Mutations in a nanobody modelled against a bacterial YtkA-like domain-containing protein

The target was a bacterial YtkA-like domain-containing protein with the sequence: MKALLMGMLLLGATPSAAPDAGSDAGQVSVATTVGTVASASGRLRVEVLSSMTPLRRGVQVFQVRVTDAASGKPVPGVVLSVQPWMPAMGHGISEVPRVTAREPGTFEVSDADLFMPGVWELRLTLKGAVEDSATVTLKLGR

The starting nanobody, numbered sequentially along its chain, was: QVQLQESGGGLVQAGGSLRLSCAASGSDLSDGSMGWYRQAPGKQREFVAISYLDRTGYAGSVKGRFTISRDNAKNTVYLQMNSLEPEDTAVYYCNVVLDLKQYWGQGTQVTVSA

This is the structural model for those sequences.
């Protein structure tokens, strides 16, 4: 029976050849949600994630996800900008963080040098297909 | 308690330079922030520059012209002010944050004439 031979000869090679070779060895750490807010209009949900938790002062890399609050679907066609701010100190950071679009509604925010411990705001502005804003409050340890 | 004394203010022509100093006493400030704020007549006090550990930060209006530095052995922070403009005229205040407490100096006047 050809079917039996194929089944039996499964062939201890098959699993090792396919999944292991295709595995993403570049997978690093799991990002954890560090803040979620409704946008100023209430139409969007903005989620900020970090793989470097608990948050401590220094250069941050965040993932930002923007979804429609009613449908939960990603919102395509928007450009994100980010202004970090320390309300208690009355200052932000000298260099504007770099924002790179990854997937529809998903952004990587890098070069965000939140260099002091304490309470920071990420002041987010969205332009394009939707125009909106959001502020995510973060606590950074030493 | 932390006590702060600013020095180095004065009158200077536009394009000139001044160096402000703020000597602190009463505690070791190596783990504190030290910085400068300024207040022009009739305006709110505004941030100028800050030093915290190995990081510095500047207001956009002074970036590239002003340089903050500190000498932890002397508990002293400095503000080198170059390419001064009349809009830099203000009382400059030293600020320290240590153990969640803010400390302020009495200020030093900087006047930049056209």
């Amino acid at each position: 029976m050809k079917a039996l031979l194929m089944g039996m000869l499964l062939l201890g090679a098959t699993p090792s050849a396919a999944p292991d070779a295709g595995s993403d060895a570049g997978q690093v750490s799991v990002a954890t949600t560090v803040g979620t807010v409704a946008s100023a209009s209430g139409r969007l949900r903005v989620e900020v994630l970090s793989s470097m938790t608990p948050l401590r002062r220094g250069v941050q890399v965040f993932q930002v996800r923007v979804t429609d609050a009613a449908s939960g679907k990603p919102v395509p066609g928007v450009v994100l900008s980010v202004q970090p701010w320390m309300p208690a100190m009355g200052h932000g950071i000298s260099e504007v963080p770099r924002v790179t679009a990854r997937e529809p509604g998903t952004f990587e925010v890098s070069d965000a040098d939140l260099f002091m411990p304490g309470v920071w705001e990420l002041r987010l502005t969205l332009k394009g297909a939707v125009e909106d804003s959001a502020t995510v409050t973060l606590k950074l340890g030493r | 308690q932390v006590q702060l004394q600013e020095s180095g203010g004065g009158l200077v022509q536009a394009g000139g330079s001044l160096r402000l100093s703020c000597a602190a006493s009463g505690s070791d400030l190596s783990d504190g922030s030290m910085g400068w704020y300024r207040q022009a007549p009739g305006k709110q006090r505004e941030f100028v520059a800050i030093s915290y550990l190995d990081r510095t930060g500047y207001a956009g209006s002074v970036k590239g012209r002003f340089t903050i530095s500190r000498d932890n052995a002397k508990n002293t922070v400095y503000l080198q002010m170059n390419s001064l403009e009349p809009e830099d005229t203000a009382v400059y205040y030293c600020n320290v944050v240590l153990d969640l407490k803010q400390y302020w100096g009495q200020g030093t006047q900087v006047t930049v004439s056209a």

Every structure and binding effect described here was predicted by computation, and none was measured.

When Ile50→Val/Tyr52→Ile/Arg55→Gly was introduced into the starting nanobody, the initial working design, predicted binding was greatly weakened. The variant could not be placed reliably on the target. All three positions lay in CDR2, where Ile50 had rested against target His91, Phe115 and Met116. Tyr52 had covered target Arg57, Phe115, Met116 and Pro117 and hydrogen-bonded to Arg142. Arg55, although near the like-charged target Arg57, had formed a salt bridge with Asp113 and touched Phe115. Shrinking all three probably stripped the cover from a largely hydrophobic patch, but their separate effects were unresolved.

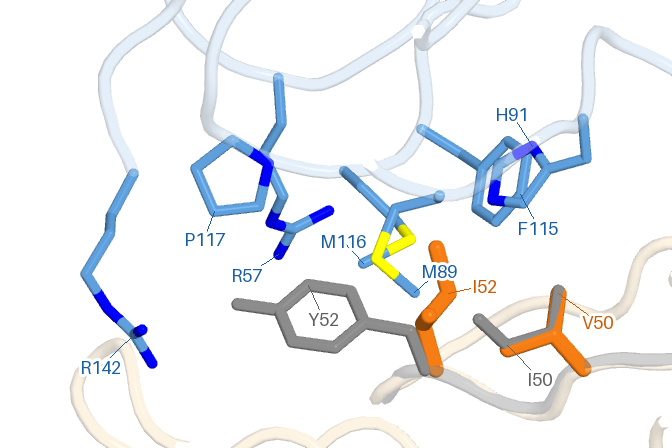
Tyr52→Ile and Ile50→Val, overlaid on the earlier pose near target His91, Phe115, Met116 and Pro117, with old side chains in gray, new ones in orange and target residues in blue. These views use one predicted model apiece and draw its polar contacts as dashes; the text goes by what most predictions agree on, which may be fewer bonds.

With Ser33→Thr/Asp54→Glu/Tyr58→Leu included, the binder was predicted to fall far short of the working design, and its position on the target became uncertain. Ser33 in CDR1 had only grazed target Met89 and Met116, and Asp54 in CDR2 had only grazed target Arg57. Tyr58, also in CDR2, had hydrogen-bonded to target Ser94 through its backbone, which leucine could in principle also do. These contacts did not explain so large a loss.

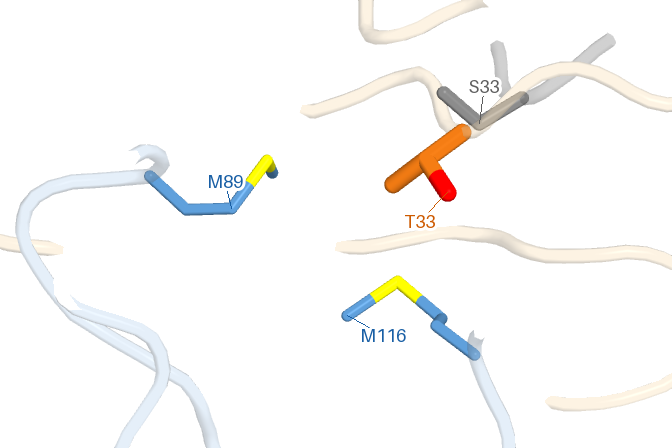
Ser33→Thr beside target Met89 and Met116.

The binder was next modified through Tyr52→His alone, and its computed affinity fell steeply. No dependable binding geometry emerged. Histidine keeps a flat ring but is smaller and more polar than tyrosine, so it probably covered target Phe115, Met116 and Pro117 less well. This variant showed that a change at position 52 was enough to undo the modelled complex.

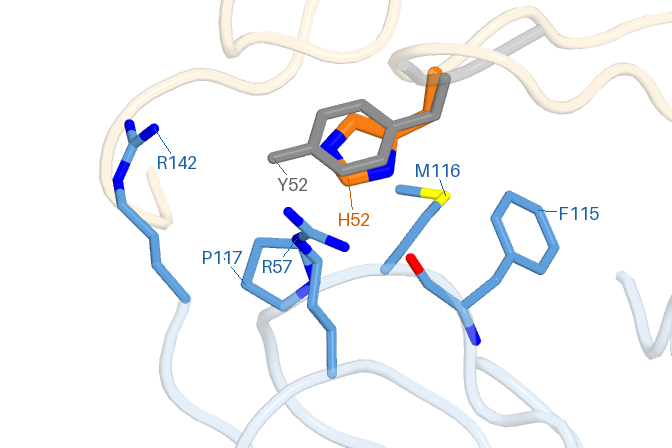
Tyr52→His among target Arg57, Phe115, Met116, Pro117 and Arg142.

Carrying Tyr52→Arg/Gly57→Glu/Tyr58→Trp, the modelled complex appeared much less stable than that of the working design, with no well-defined arrangement. Arginine at position 52 would have brought a positive charge to a hydrophobic patch flanked by target Arg57 and Arg142, a plausible source of the loss. Binder Gly57 in CDR2 had made only slight contact with target Ser94, and the effect of enlarging it or its neighbour Tyr58 could not be separated.

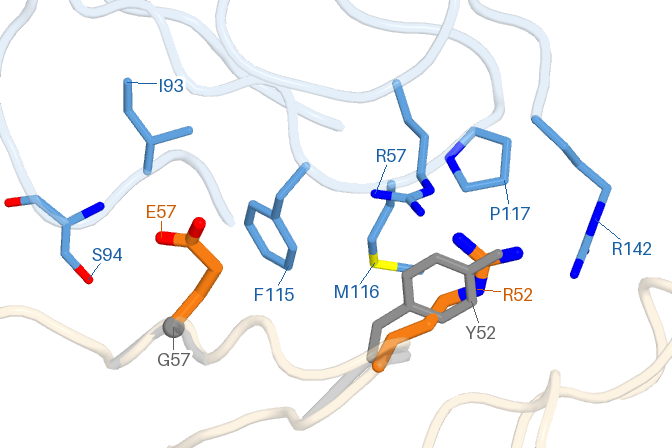
Tyr52→Arg and Gly57→Glu, overlaid on the earlier pose near target Arg57, Ser94, Phe115 and Met116.

When Tyr52→Arg/Tyr58→Pro/Asn95→Ala was evaluated, it came out far behind the working design in predicted binding and could not be docked with confidence. The aromatic ring at position 52 was again missing. Proline, which restricts the backbone and lacks an amide hydrogen, may also have disturbed the main-chain bond from position 58 to target Ser94. Asn95 in CDR3 had merely brushed target Met89.

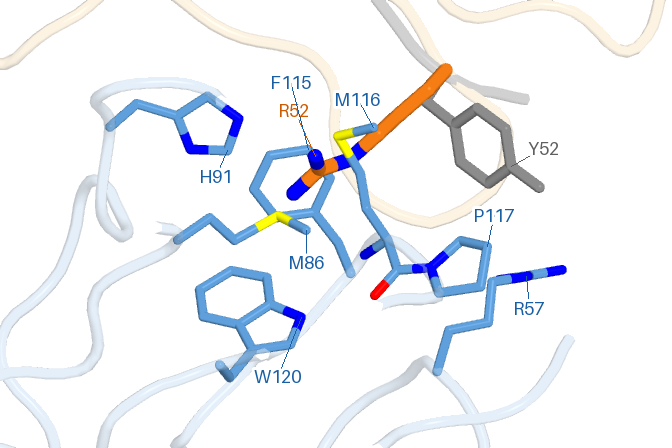
Tyr52→Arg, overlaid on the earlier pose near target Arg57, Phe115, Met116 and Pro117.

On introduction of Tyr52→Met/Arg55→Pro/Tyr58→Ile, predicted binding was sharply reduced, and the binder found no settled position. Methionine is hydrophobic but flexible, and offers no flat face to target Phe115 and Pro117. Proline at position 55 removed the charge that had paired with target Asp113 and may have reshaped the loop. Any of the three mutations could have contributed.

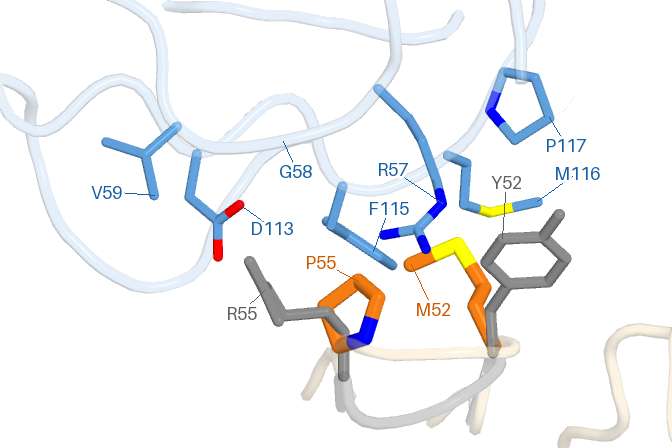
Tyr52→Met and Arg55→Pro, overlaid on the earlier pose near target Arg57, Asp113, Phe115 and Met116.

As long as Asp31→Asn/Tyr52→Met/Arg55→Val was included, the binder was expected to underperform the working design by a wide margin. Its placement was again unreliable. Asp31 in CDR1 had been at the edge of contact with target Arg142, so neutralizing it may have cost a weak attraction. The more likely cause was shared with the preceding variant: loss of the Tyr52 ring together with the Arg55 salt bridge to target Asp113.

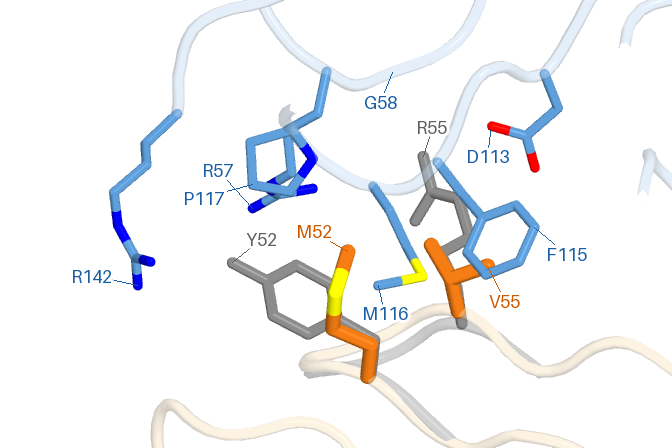
Tyr52→Met and Arg55→Val, overlaid on the earlier pose near target Asp113, Phe115, Pro117 and Arg142.

The binder was then altered through Leu29→Val, and its predicted affinity held about steady. Neither side chain at this CDR1 position made lasting contact with the target, consistent with the small effect of exchanging one aliphatic residue for another. The mutation was not kept at this stage.

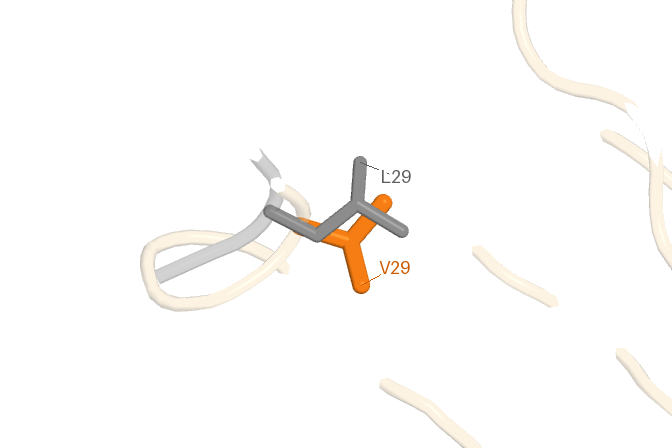
Leu29→Val, with no target residue close enough to be drawn.

Bearing Ser33→Phe, the complex appeared far less stable in the model than that of the working design, and no trustworthy pose was obtained. A small polar residue at the margin of target Met89 and Met116 had become a large nonpolar ring. Such a ring might have been expected to suit two methionines, and the contacts did not reveal why it fared so poorly.

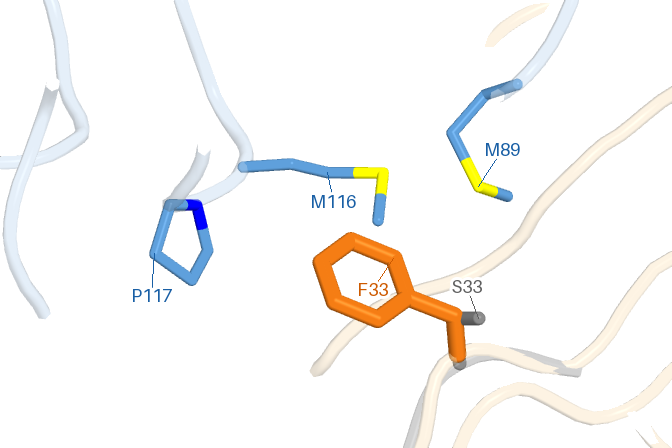
Ser33→Phe, overlaid on the earlier pose near target Met89, Met116 and Pro117.

Once modelled, Tyr52→Trp/Leu53→Trp/Tyr58→Gln ranked far behind the working design, without a credible binding geometry. Tryptophan preserved aromatic character at position 52 but changed the size and shape of the ring. A second tryptophan replaced CDR2 Leu53, which had lightly touched target Arg57. The pair may have crowded the loop, although neither was examined apart from the other or from Gln58.

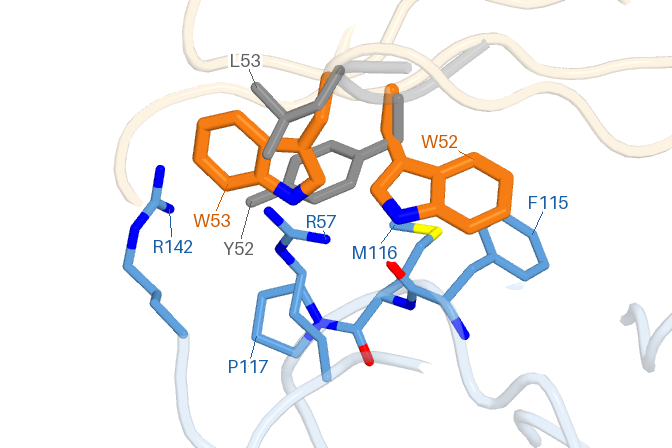
Tyr52→Trp and Leu53→Trp, overlaid on the earlier pose near target Arg57, Phe115, Met116 and Pro117.

When Thr56→Ile was introduced, predicted binding to the target improved, and this variant became the working design. Both threonine and isoleucine at this CDR2 position made only marginal contact with target Ser94, so the contacts did not account for the gain. Isoleucine keeps the branching of threonine without its hydroxyl and may have influenced the shape of the loop. The hydrogen bond from Tyr52 to target Arg142 disappeared, suggesting that the value of that tyrosine lay mainly in its packing.

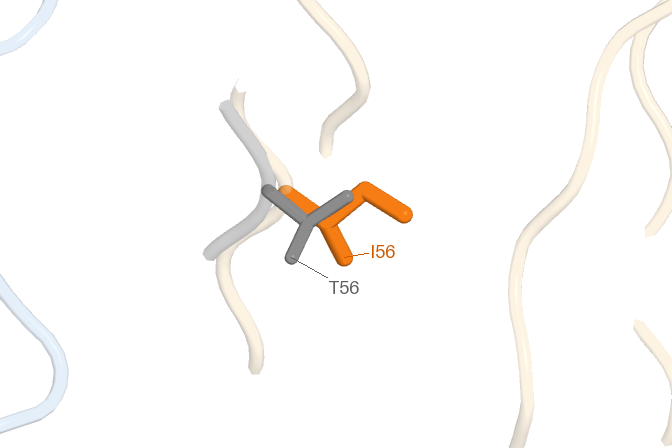
Thr56→Ile, with no target residue close enough to be drawn.

With Arg55→Asn included, the binder was predicted to underperform the new working design, which was retained. Arg55 had lain against target Asp113 and Phe115 and formed a salt bridge with the aspartate. The shorter, neutral asparagine still touched Phe115 but no longer engaged Asp113. Because this mutation stood alone, it supported the inference that a long, positively charged side chain suited the position.

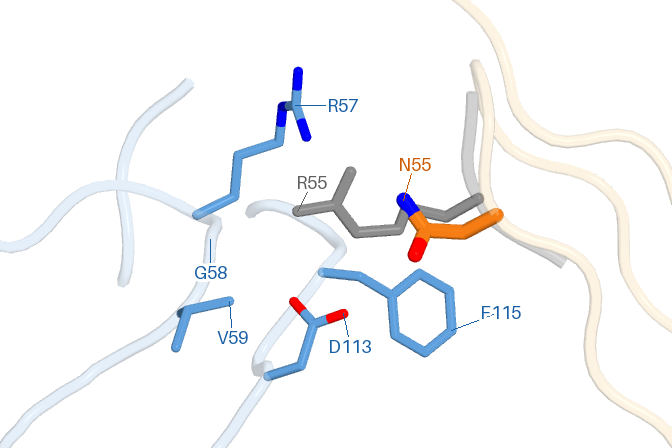
Arg55→Asn near target Arg57, Val59, Asp113 and Phe115.

It was through Ser33→Tyr/Gly57→Asp/Tyr58→Ser that the binder was next modified, and its computed affinity rose. All three mutations were carried forward. Tyr33 packed against target Met89 and Met116, which serine had scarcely reached, and hydrogen-bonded to His91. Binder Asp57 added a hydrogen bond to target Ser94, whereas position 58, by then only in slight contact with Ser94, made no persistent contact as serine. Elsewhere, Arg55 gained a salt bridge to target Glu95 but lost its packing on Asp113, Ile50 lost contact with target Met116, and Gln102 in CDR3 came to rest on target Met89.

No single mutation could be credited. The result did show that position 33 could hold an aromatic ring. The difference from Phe33 may have reflected the hydroxyl bond to target His91, the accompanying CDR2 changes, or both.

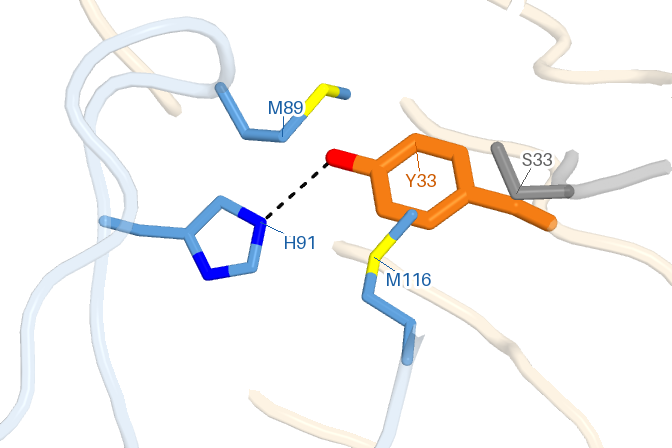
Ser33→Tyr beside target Met89, His91 and Met116.

Carrying Leu29→Val/Tyr33→Ala/Asp57→His, the modelled complex appeared more stable than that of the working design, which it replaced. Binder His57 packed against target Ile93, Asp113 and Phe115 and hydrogen-bonded to both Asp113 and the backbone of Ser94. A ring able to donate hydrogen bonds plausibly suited this mixed hydrophobic and acidic site better than a carboxylate. Ala33 kept contact with target Met116 but gave up Met89 and His91, while Val29 stayed clear of the target. The backbone of Ser58 bonded to target Ser94, and framework Lys63 took over from Arg55 in pairing with target Glu95. His57 was the likeliest source of the gain, although it was not tested alone.

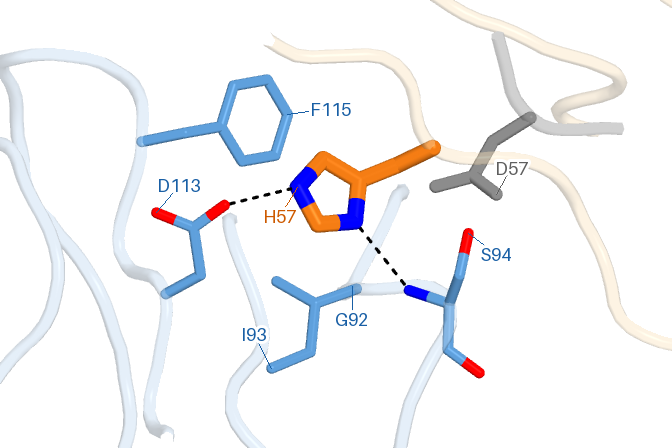
Asp57→His among target Gly92, Ile93, Ser94, Asp113 and Phe115.

When Ala33→Ile/Arg55→Ile/His57→Gln was assessed, it came out far behind the working design in predicted binding, and its pose could not be established. Ile55 could not form the salt bridge to target Asp113. Binder Gln57 could still make hydrogen bonds but lacked the ring that had lain against target Ile93 and Phe115, and Ile33 added a branched side chain beside target Met116. Changing both partners of Asp113 at once was a plausible cause, and none of the mutations was kept.

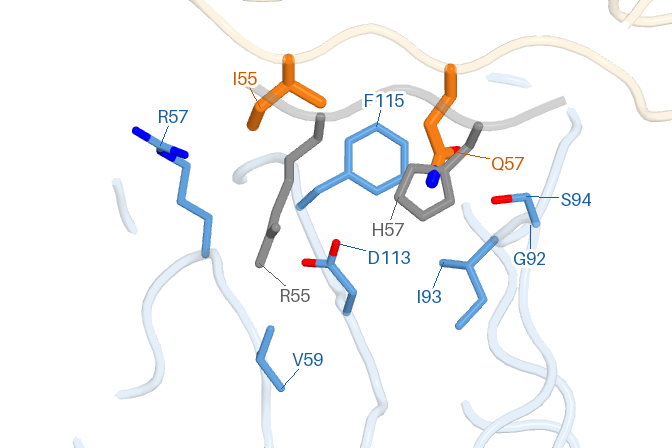
His57→Gln and Arg55→Ile near target Ile93, Ser94, Asp113 and Phe115.

The best design overall differed from the start by Leu29→Val/Ser33→Ala/Thr56→Ile/Gly57→His/Tyr58→Ser. It was predicted to bind far better than the starting nanobody, with moderate confidence in the modelled interface. Its sequence was: QVQLQESGGGLVQAGGSLRLSCAASGSDVSDGAMGWYRQAPGKQREFVAISYLDRIHSAGSVKGRFTISRDNAKNTVYLQMNSLEPEDTAVYYCNVVLDLKQYWGQGTQVTVSA

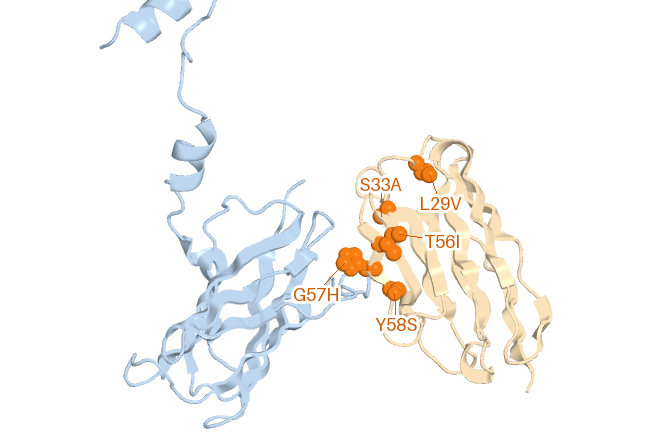
The whole final complex, with the target in pale blue, the binder in pale orange and side chains that differ from the start as orange spheres.

Taken together, the predictions favored a binder whose CDR2 covered the target's hydrophobic loop at Phe115, Met116 and Pro117 while engaging the nearby strand residue Asp113. They favored tyrosine at binder position 52 for that cover, supported by aliphatic Ile50, and a long cationic side chain at position 55 for the aspartate. At position 57, the preferred design had a histidine ring that combined packing with hydrogen bonds to target Asp113 and Ser94. Isoleucine was favored over threonine at position 56, and a small alanine sufficed at position 33. Along the target's other loop, binder Tyr37, Val97 and Gln102 met Met89, with Tyr37 also bonding to its backbone. Framework Phe47 lay against target His91, the backbone of Ser58 bonded to target Ser94, and Lys63 paired with target Glu95, although the need for these contacts was not tested individually.

The predictions argued against replacing Tyr52 or removing the charge of Arg55, since every variant that did either lost ground, though only histidine at 52 and asparagine at 55 were examined alone. They also disfavored phenylalanine at position 33, at least in the starting background.